The starting design is a nanobody modelled against a conjugal transfer protein from the Pseudomonas syringae group.

Target: MSSVALSTIALTFACASLTMLGEPCHAETMVFTNQANPVFNTGNAKIVFVDAVEALEAQISEGLPADPSQAAAEAKRRMEGPSGRRFINGMRDAQQGVADAWSLQVEKLPAVVVDRAYVTYGISDVGAAEQLIASSREARKP

Starting nanobody: EVQLVESGGGLVQAGGSLRLSCVASGIDSSLLGMAWYRQPPGNERDWVATIYDKNIVYADSVKGRFTVSRDNAKNTLYLQMNSLEPEDTATYYCWDQINRIWGQGTLVTVSS

Computed backbone of the complex, before any changes:
Amino acid sequence: MSSVALSTIALTFACASLTMLGEPCHAETMVFTNQANPVFNTGNAKIVFVDAVEALEAQISEGLPADPSQAAAEAKRRMEGPSGRRFINGMRDAQQGVADAWSLQVEKLPAVVVDRAYVTYGISDVGAAEQLIASSREARKP
Amino acid sequence: EVQLVESGGGLVQAGGSLRLSCVASGIDSSLLGMAWYRQPPGNERDWVATIYDKNIVYADSVKGRFTVSRDNAKNTLYLQMNSLEPEDTATYYCWDQINRIWGQGTLVTVSS
Repeated sequence: MSSVALSTIALTFACASLTMLGEPCHAETMVFTNQANPVFNTGNAKIVFVDAVEALEAQISEGLPADPSQAAAEAKRRMEGPSGRRFINGMRDAQQGVADAWSLQVEKLPAVVVDRAYVTYGISDVGAAEQLIASSREARKP
Repeated sequence: EVQLVESGGGLVQAGGSLRLSCVASGIDSSLLGMAWYRQPPGNERDWVATIYDKNIVYADSVKGRFTVSRDNAKNTLYLQMNSLEPEDTATYYCWDQINRIWGQGTLVTVSS
């Protein structure tokens, strides 16, 4: 009773490969926001809407008939088709987004988080927030 | 796989109007958080407008002239463009902020 195969998986996400192609190493940007705090100029940032559960529920329920029996039938039809699949996938993503906000200790909205380490609050222009963070990081270099 | 297809572009005289459409297909697109961008000839893409749920924000250069709307039943995003100016000449793109997908673009040309 012995023999253990240990696999060490070193996940190296090296920026160097982008640099070797002549492309600059791009910082990872995540944006946390909600309906009350619209953001814009987001580029390729990952956008996390922390109120997405409520927004998705409102979207799937839009325009249901007033009659309760007809409303239930239409809701079932939507849940069984493409709208239902979009809703389920969206809910999974929304739950992950809330977990990410907790993990990064996001305190206010909107939040622009670069490299999981630098944050701005209250700046809705994401490109401007990224530039502010980049300028701050440049001023700190030796 | 989600795809975004823009349409409704064309040639229009200054002062005219156009309505662009962005149709989403695929299982995962809800159009919940969308944006319009434009790329003038020889220039970088510029932000035009953003919609999340019920809130819409416009770039200053288009406020009062452009209107974004969404039809969830048709899974379609719209950009109504009024009072068009030659400076509005560009390829217009829709952008899905959640799925991070660009459309293929539709060309709008505004002549004097």

All structures and outcomes here are computed: plausible predictions, but never measured. Numbering runs sequentially along each chain, not by an antibody scheme.

The nanobody's CDR1 lies against target helices, with its Leu32 on the target's Ala55 and Leu56. CDR2 sits around the target's Gln35 and Asp51, CDR3 meets the strand bearing its Ile47 and Phe49, and framework residues Tyr37 and Trp47 meet a target loop. Each step makes swaps in the best nanobody so far, called the template.

## Step 1

Q: Will swapping glycine 26 to tyrosine and tyrosine 52 to aspartate make binding worse?

A: Yes, far worse, as predicted. In CDR1, Gly26 has no stable contact, but CDR2's Tyr52 rests against the target's Asn34, Gln35, Phe49 and Asp51, hydrogen-bonding to the last. The variant cannot be placed reliably. Aspartate would remove the ring and bring like charges together, a plausible cause.

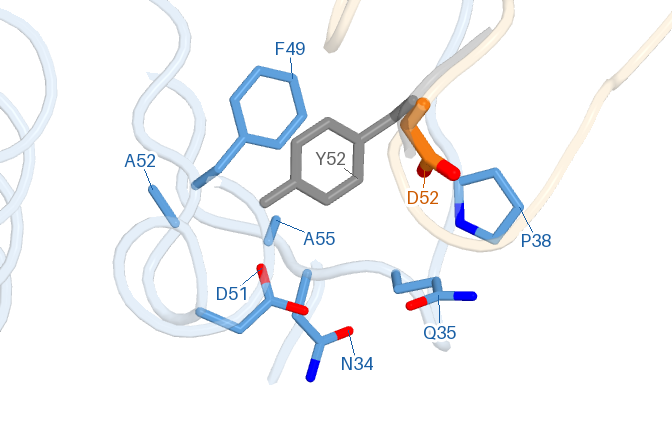
Tyrosine 52 (gray) to aspartate (orange), laid onto the template's pose, with target residues including Gln35, Phe49 and Asp51 in blue. In every panel, a dashed line is a polar contact in that particular model; a bond that most other predictions lack is treated as absent in the text.

## Step 2

Q: With tyrosine 52 to phenylalanine and asparagine 55 to glycine, is binding tighter or looser than the template's?

A: Much looser in the prediction, with no dependable placement. Phenylalanine lacks the hydroxyl that bonds to target Asp51, and glycine removes a CDR2 side chain that bonds to the backbone of target Gln35. Either loss could matter.

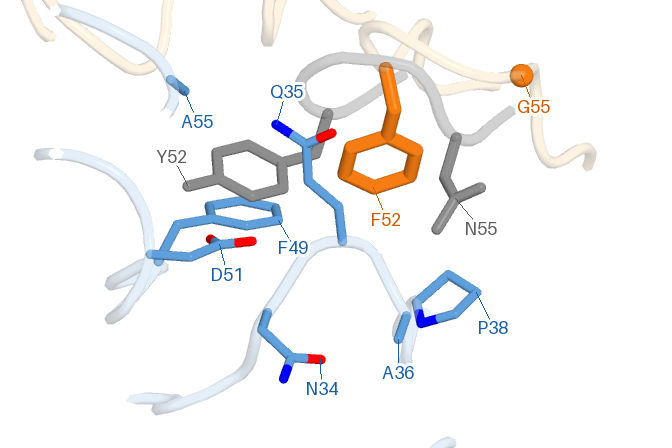
Tyrosine 52 to phenylalanine and asparagine 55 to glycine, with target Gln35, Phe49 and Asp51.

## Step 3

Q: Would I regret ordering serine 30 to isoleucine with asparagine 55 to threonine?

A: Not really; predicted binding is about the same. In CDR1, Ser30's backbone bond to target Gln59 gives way to a glancing touch on Leu56 and Gln59. Thr55, still small and polar, keeps the bond to target Gln35 and adds packing against Pro38. Neither swap is kept.

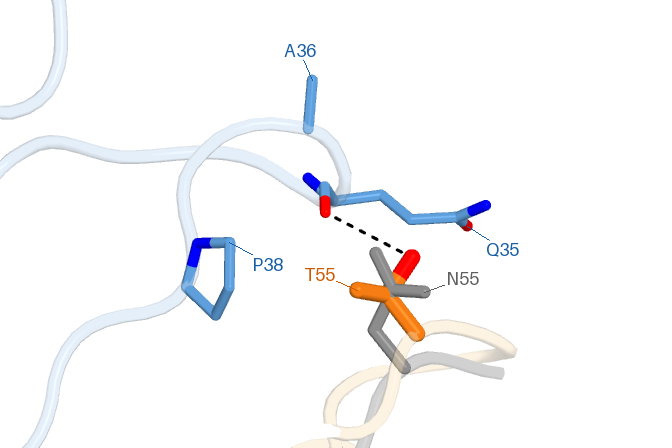
Asparagine 55 to threonine, with target Gln35, Ala36 and Pro38.

## Step 4

Q: What is the predicted effect of tryptophan 95 to phenylalanine?

A: Neutral. Trp95 in CDR3 only grazes the target loop from Thr42 to Asn44. The smaller ring settles against that loop's Gly43 and Asn44, and the nanobody's Gln97 gains a hydrogen bond to target Thr42, without evident benefit. The template stays.

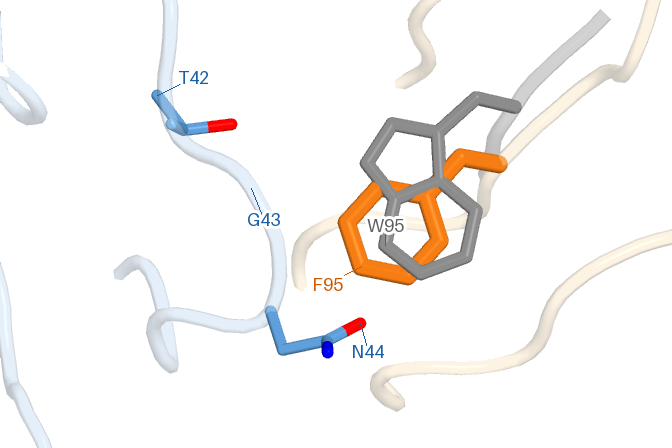
Tryptophan 95 to phenylalanine, with target Thr42, Gly43 and Asn44.

## Step 5

Q: Is the variant with serine 29 to threonine and tyrosine 52 to lysine going to bind worse?

A: Yes, it is predicted to be far worse. Ser29 in CDR1 merely brushes target Arg86, whereas Tyr52 fills the patch around target Phe49. No trustworthy pose emerges. Lysine could pair with target Asp51, but probably cannot replace a flat ring.

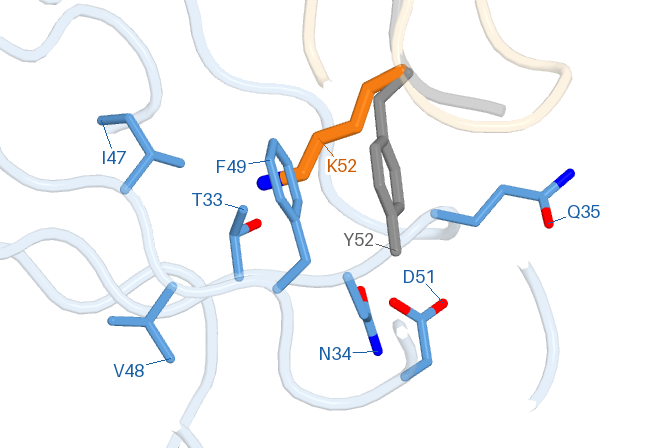
Tyrosine 52 to lysine, laid onto the template's pose, with target Asn34, Phe49 and Asp51.

## Step 6

Q: Do tyrosine 52 to arginine and aspartate 53 to isoleucine give a tighter or looser binder?

A: A far looser one is expected. The template sets Tyr52 against target Phe49 and Asp51, and Asp53 against target Ala55. The variant's position is too uncertain to read contacts from; a long charged chain beside a branched one may fit poorly here.

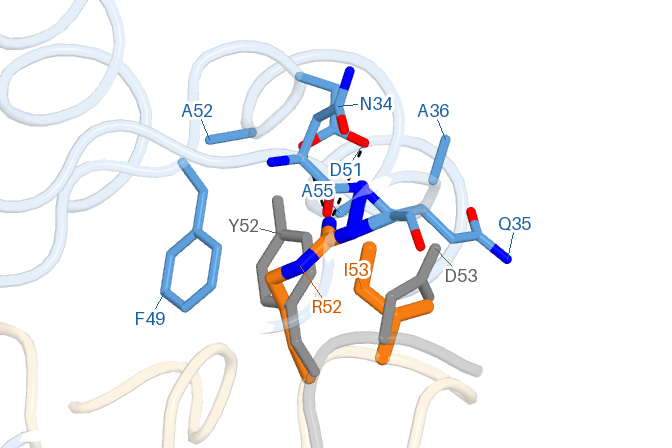
Tyrosine 52 to arginine and aspartate 53 to isoleucine, with target Phe49, Asp51 and Ala55.

## Step 7

Q: Is leucine 32 to arginine with asparagine 55 to aspartate an order I'd regret?

A: Probably; modelled binding gets far worse. Arg32 abandons leucine's nonpolar seat on target Ala55 and Leu56 to hydrogen-bond with target Gln35. Asp55 loses its hold on that glutamine and only skims target Pro38. The nanobody shifts, gaining some contacts but breaking Tyr52's bond to target Asp51. Charge seems unwelcome at one or both positions.

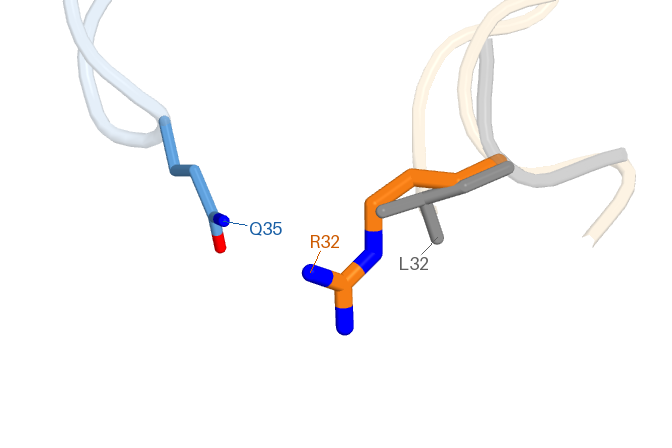
Leucine 32 to arginine near target Gln35, with the template laid onto the new pose.

## Step 8

Q: What is the computed effect of serine 30 to isoleucine plus glutamine 97 to leucine?

A: Negative. Ile30 trades the bond to target Gln59 for packing on Leu56, and the nanobody's Asp53 leaves target Ala55. In CDR3, Leu97 rests on target Ile47 as glutamine does. Since Ile30 is tolerated in step 3, losing glutamine's polar tip may be the cost, though neither swap is tested alone.

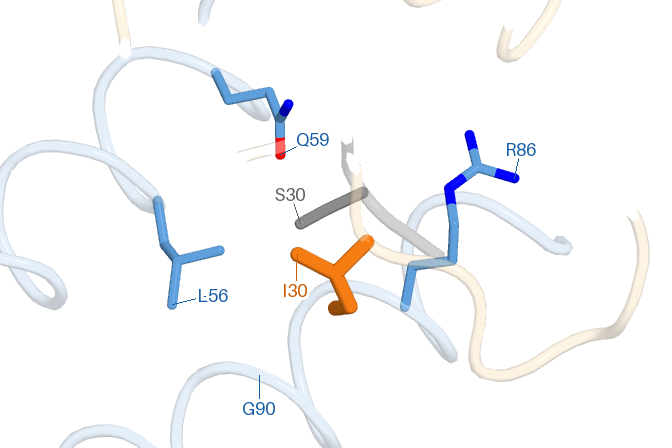
Serine 30 to isoleucine, with target Leu56, Gln59 and Arg86.

## Step 9

Q: Will serine 29 to isoleucine worsen binding?

A: Yes, the prediction is far worse. Serine hardly reaches target Arg86, yet this swap alone leaves the nanobody without a reliable pose. Contacts do not explain it; perhaps the bulkier side chain distorts CDR1.

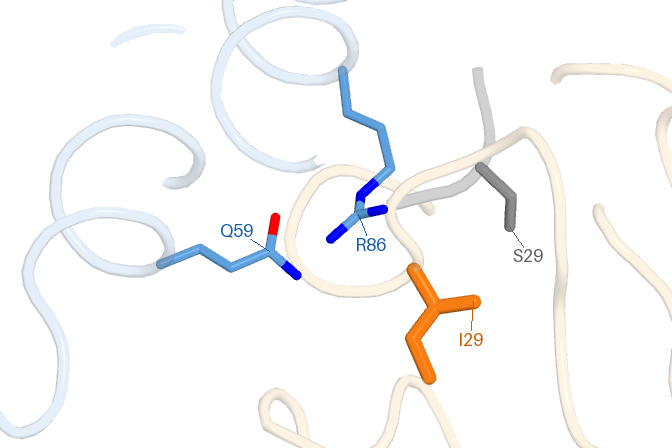
Serine 29 to isoleucine, laid onto the template's pose, with target Gln59 and Arg86.

## Step 10

Q: Does aspartate 28 to leucine tighten or loosen binding?

A: Neither; predicted affinity roughly matches the template's. This CDR1 position exchanges a hydrogen bond to target Asn89 for packing against it. The nanobody's Tyr37 and Thr50 gain bonds to the target backbone at Asn41 and Val39, possibly compensating. The swap is not kept.

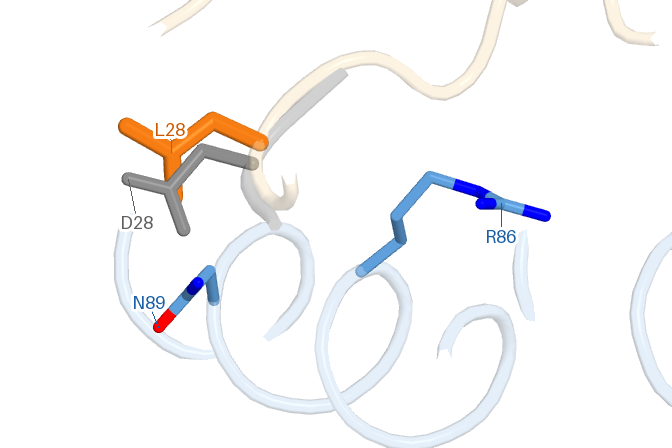
Aspartate 28 to leucine, with target Arg86 and Asn89.

## Step 11

Q: Would I regret tyrosine 52 to histidine together with glutamine 97 to valine?

A: Probably; binding is computed to be far worse. His52 retains most of tyrosine's contacts, including the bond to target Asp51, and Val97 touches target Phe49 as well as Ile47. Framework Asn72 loses its bond to target Gln59, but these modest changes hardly explain so large a drop.

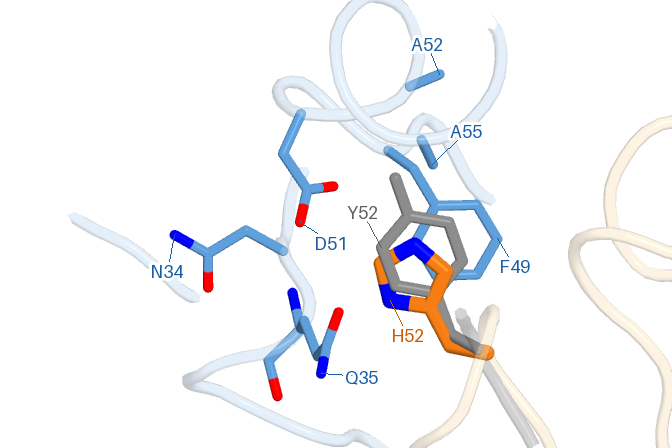
Tyrosine 52 to histidine, with target Asn34, Gln35, Phe49 and Asp51.

## Step 12

Q: What effect is threonine 50 to aspartate expected to have?

A: Positive. Thr50 in CDR2 scarcely meets target Val39 and Phe40, while Asp50 packs against Phe40. A closer fit to this loop may help, although that contact does not explain why a charge suits it. Asp50 joins the template.

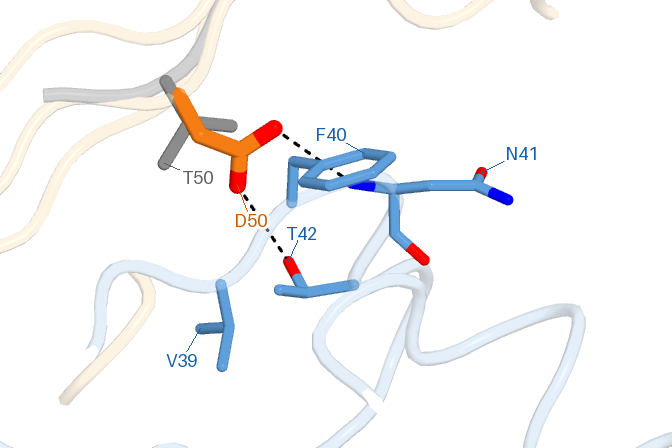
Threonine 50 to aspartate near target Val39 to Thr42, with the earlier nanobody laid onto the new pose.

## Step 13

Q: Is the serine 29 to phenylalanine variant going to bind worse?

A: Yes, far worse in the model. Like serine, the ring only brushes target Arg86. Elsewhere, the nanobody's Ser30 and Asn72 lose contacts with target Gln59, and its Asp53 leaves target Ala55. Bulk here appears to unsettle the neighbouring interface.

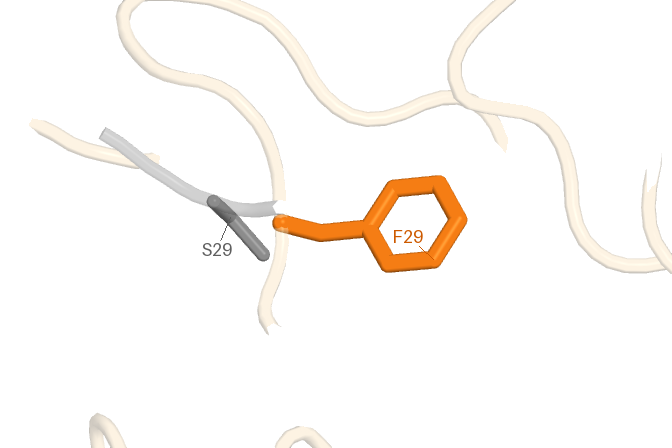
Serine 29 to phenylalanine, with the template laid onto the new pose and no target residue close enough to draw.

## Step 14

Q: Is binding tighter or looser after isoleucine 27 to lysine and tyrosine 52 to lysine?

A: Far looser, by prediction. Ile27 in CDR1 has no lasting target contact, while Tyr52 holds the patch around target Asp51. The variant finds no convincing pose. As in step 5, the missing ring is the likely, but not isolated, cause.

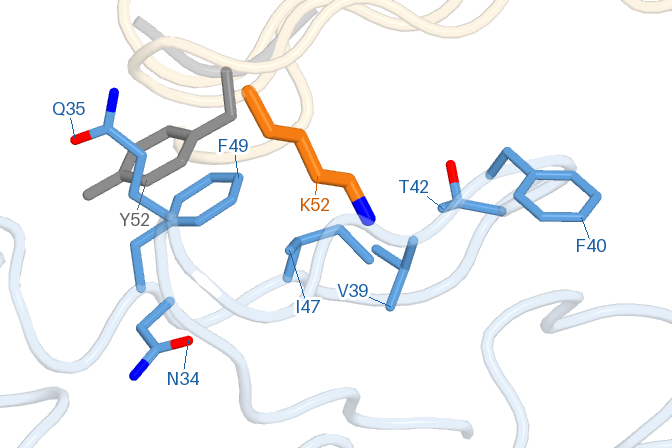
Tyrosine 52 to lysine, laid onto the template's pose, with target Asn34, Gln35 and Phe49.

## Step 15

Q: Would I regret ordering tryptophan 95 to leucine with isoleucine 98 to methionine?

A: No, predicted binding improves. In this template, Trp95 bonds to the backbone of target Gly43 and leans on Asn44; Leu95 only grazes that loop. Met98 keeps isoleucine's contact with target Phe49. The nanobody's Arg100 gains target Ala45, while its Asp53 loses target Ala55. A slimmer, more flexible pair may let CDR3 settle better. Both swaps are carried forward.

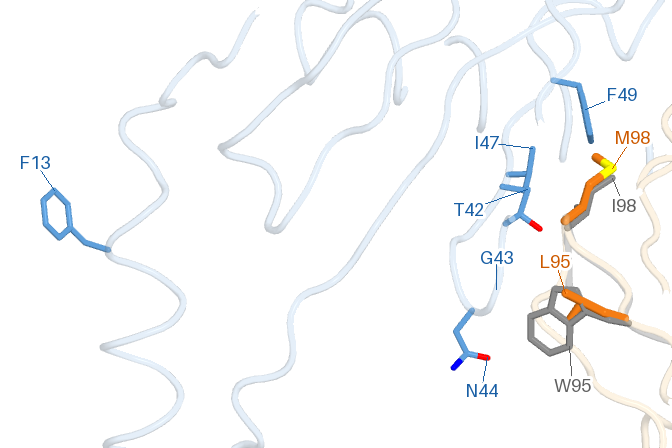
Tryptophan 95 to leucine and isoleucine 98 to methionine, with target Gly43, Asn44 and Phe49.

## Step 16

Q: What is the modelled effect of serine 29 to phenylalanine with valine 57 to methionine?

A: Strongly negative. Met57 in CDR2 lies on target Phe40, as valine does in this template, while Phe29 loses serine's faint touch on target Arg86. Hydrogen bonds vanish from the nanobody's Ser30 and Asn72 to target Gln59, and from its Asp50 to the backbone of target Asn41. Step 13 suggests Phe29 is enough to explain this.

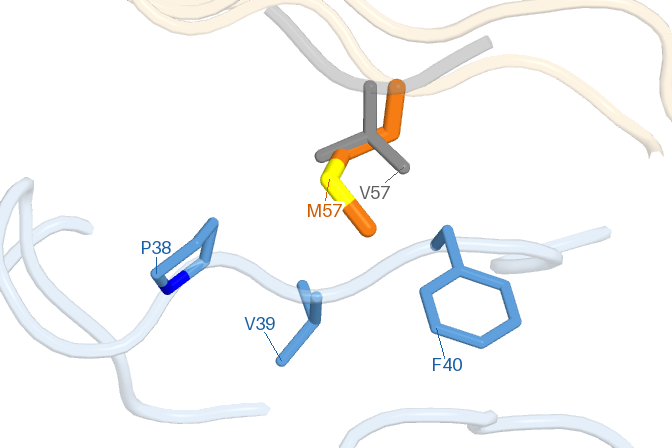
Valine 57 to methionine, with target Pro38, Val39 and Phe40.

## Step 17

Q: Will aspartate 28 to glutamine with asparagine 55 to threonine bind worse?

A: No, it is predicted to bind better. Gln28 gives up aspartate's contacts, including a salt bridge to target Arg85 and a bond to Asn89. Instead, the nanobody's backbone bonds to target Arg86 through Ala24 and Gly26, and to target Asn89 through Ile27. Thr55 still bonds to target Gln35 and adds packing on Pro38. The new backbone bonds may outweigh the lost charge pair, though neither swap is isolated. Both are kept.

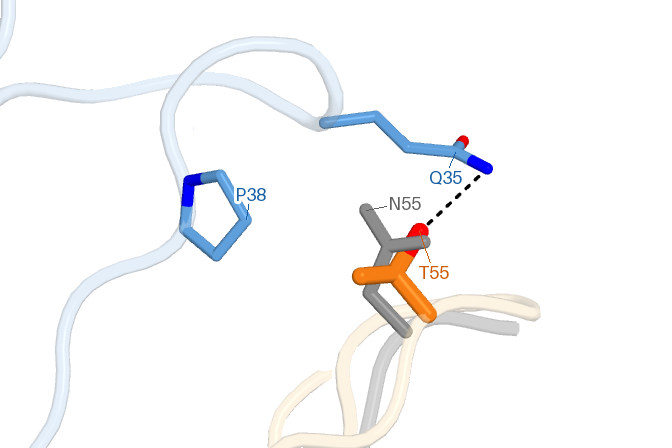
Asparagine 55 to threonine, with target Gln35 and Pro38.

## What the target wants

The best design carries threonine 50 to aspartate, tryptophan 95 to leucine, isoleucine 98 to methionine, aspartate 28 to glutamine and asparagine 55 to threonine. It is predicted to bind far better than the start, with a confidently modelled interface.

Final nanobody: EVQLVESGGGLVQAGGSLRLSCVASGIQSSLLGMAWYRQPPGNERDWVADIYDKTIVYADSVKGRFTVSRDNAKNTLYLQMNSLEPEDTATYYCLDQMNRIWGQGTLVTVSS

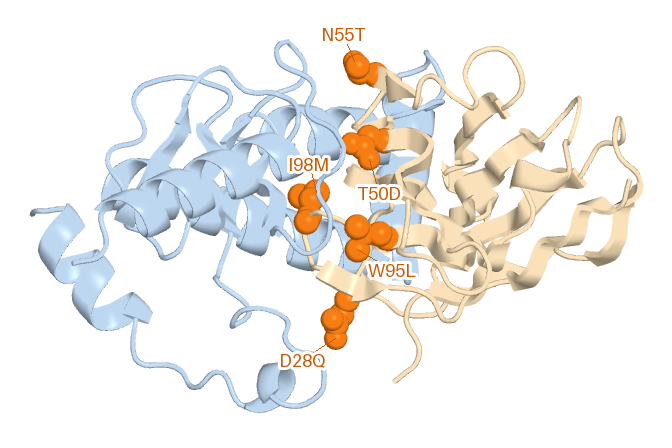
The final complex, with the target pale blue, the nanobody pale orange and the changed side chains as orange spheres.

The predictions favor tyrosine at nanobody position 52, its ring against target Phe49 and its hydroxyl at Asp51. Around it they favor nonpolar packing: Leu32 on the target's Ala55 and Leu56, Trp47 and Val57 on its Phe40, and Met98, paired with the smaller Leu95, on its Phe49. Polar nanobody residues complete the fit, with Asp50 by target Phe40, Thr55 at target Gln35, Gln97 at target Thr42, and Asn72 and the Ser30 backbone at target Gln59. Position 28 need not be charged.

The predictions disfavor bulk at nanobody position 29, however little its serine touches. They also disfavor every variant replacing Tyr52 or Gln97, and charges at 32 and 55 together, though those warnings all rest on paired swaps.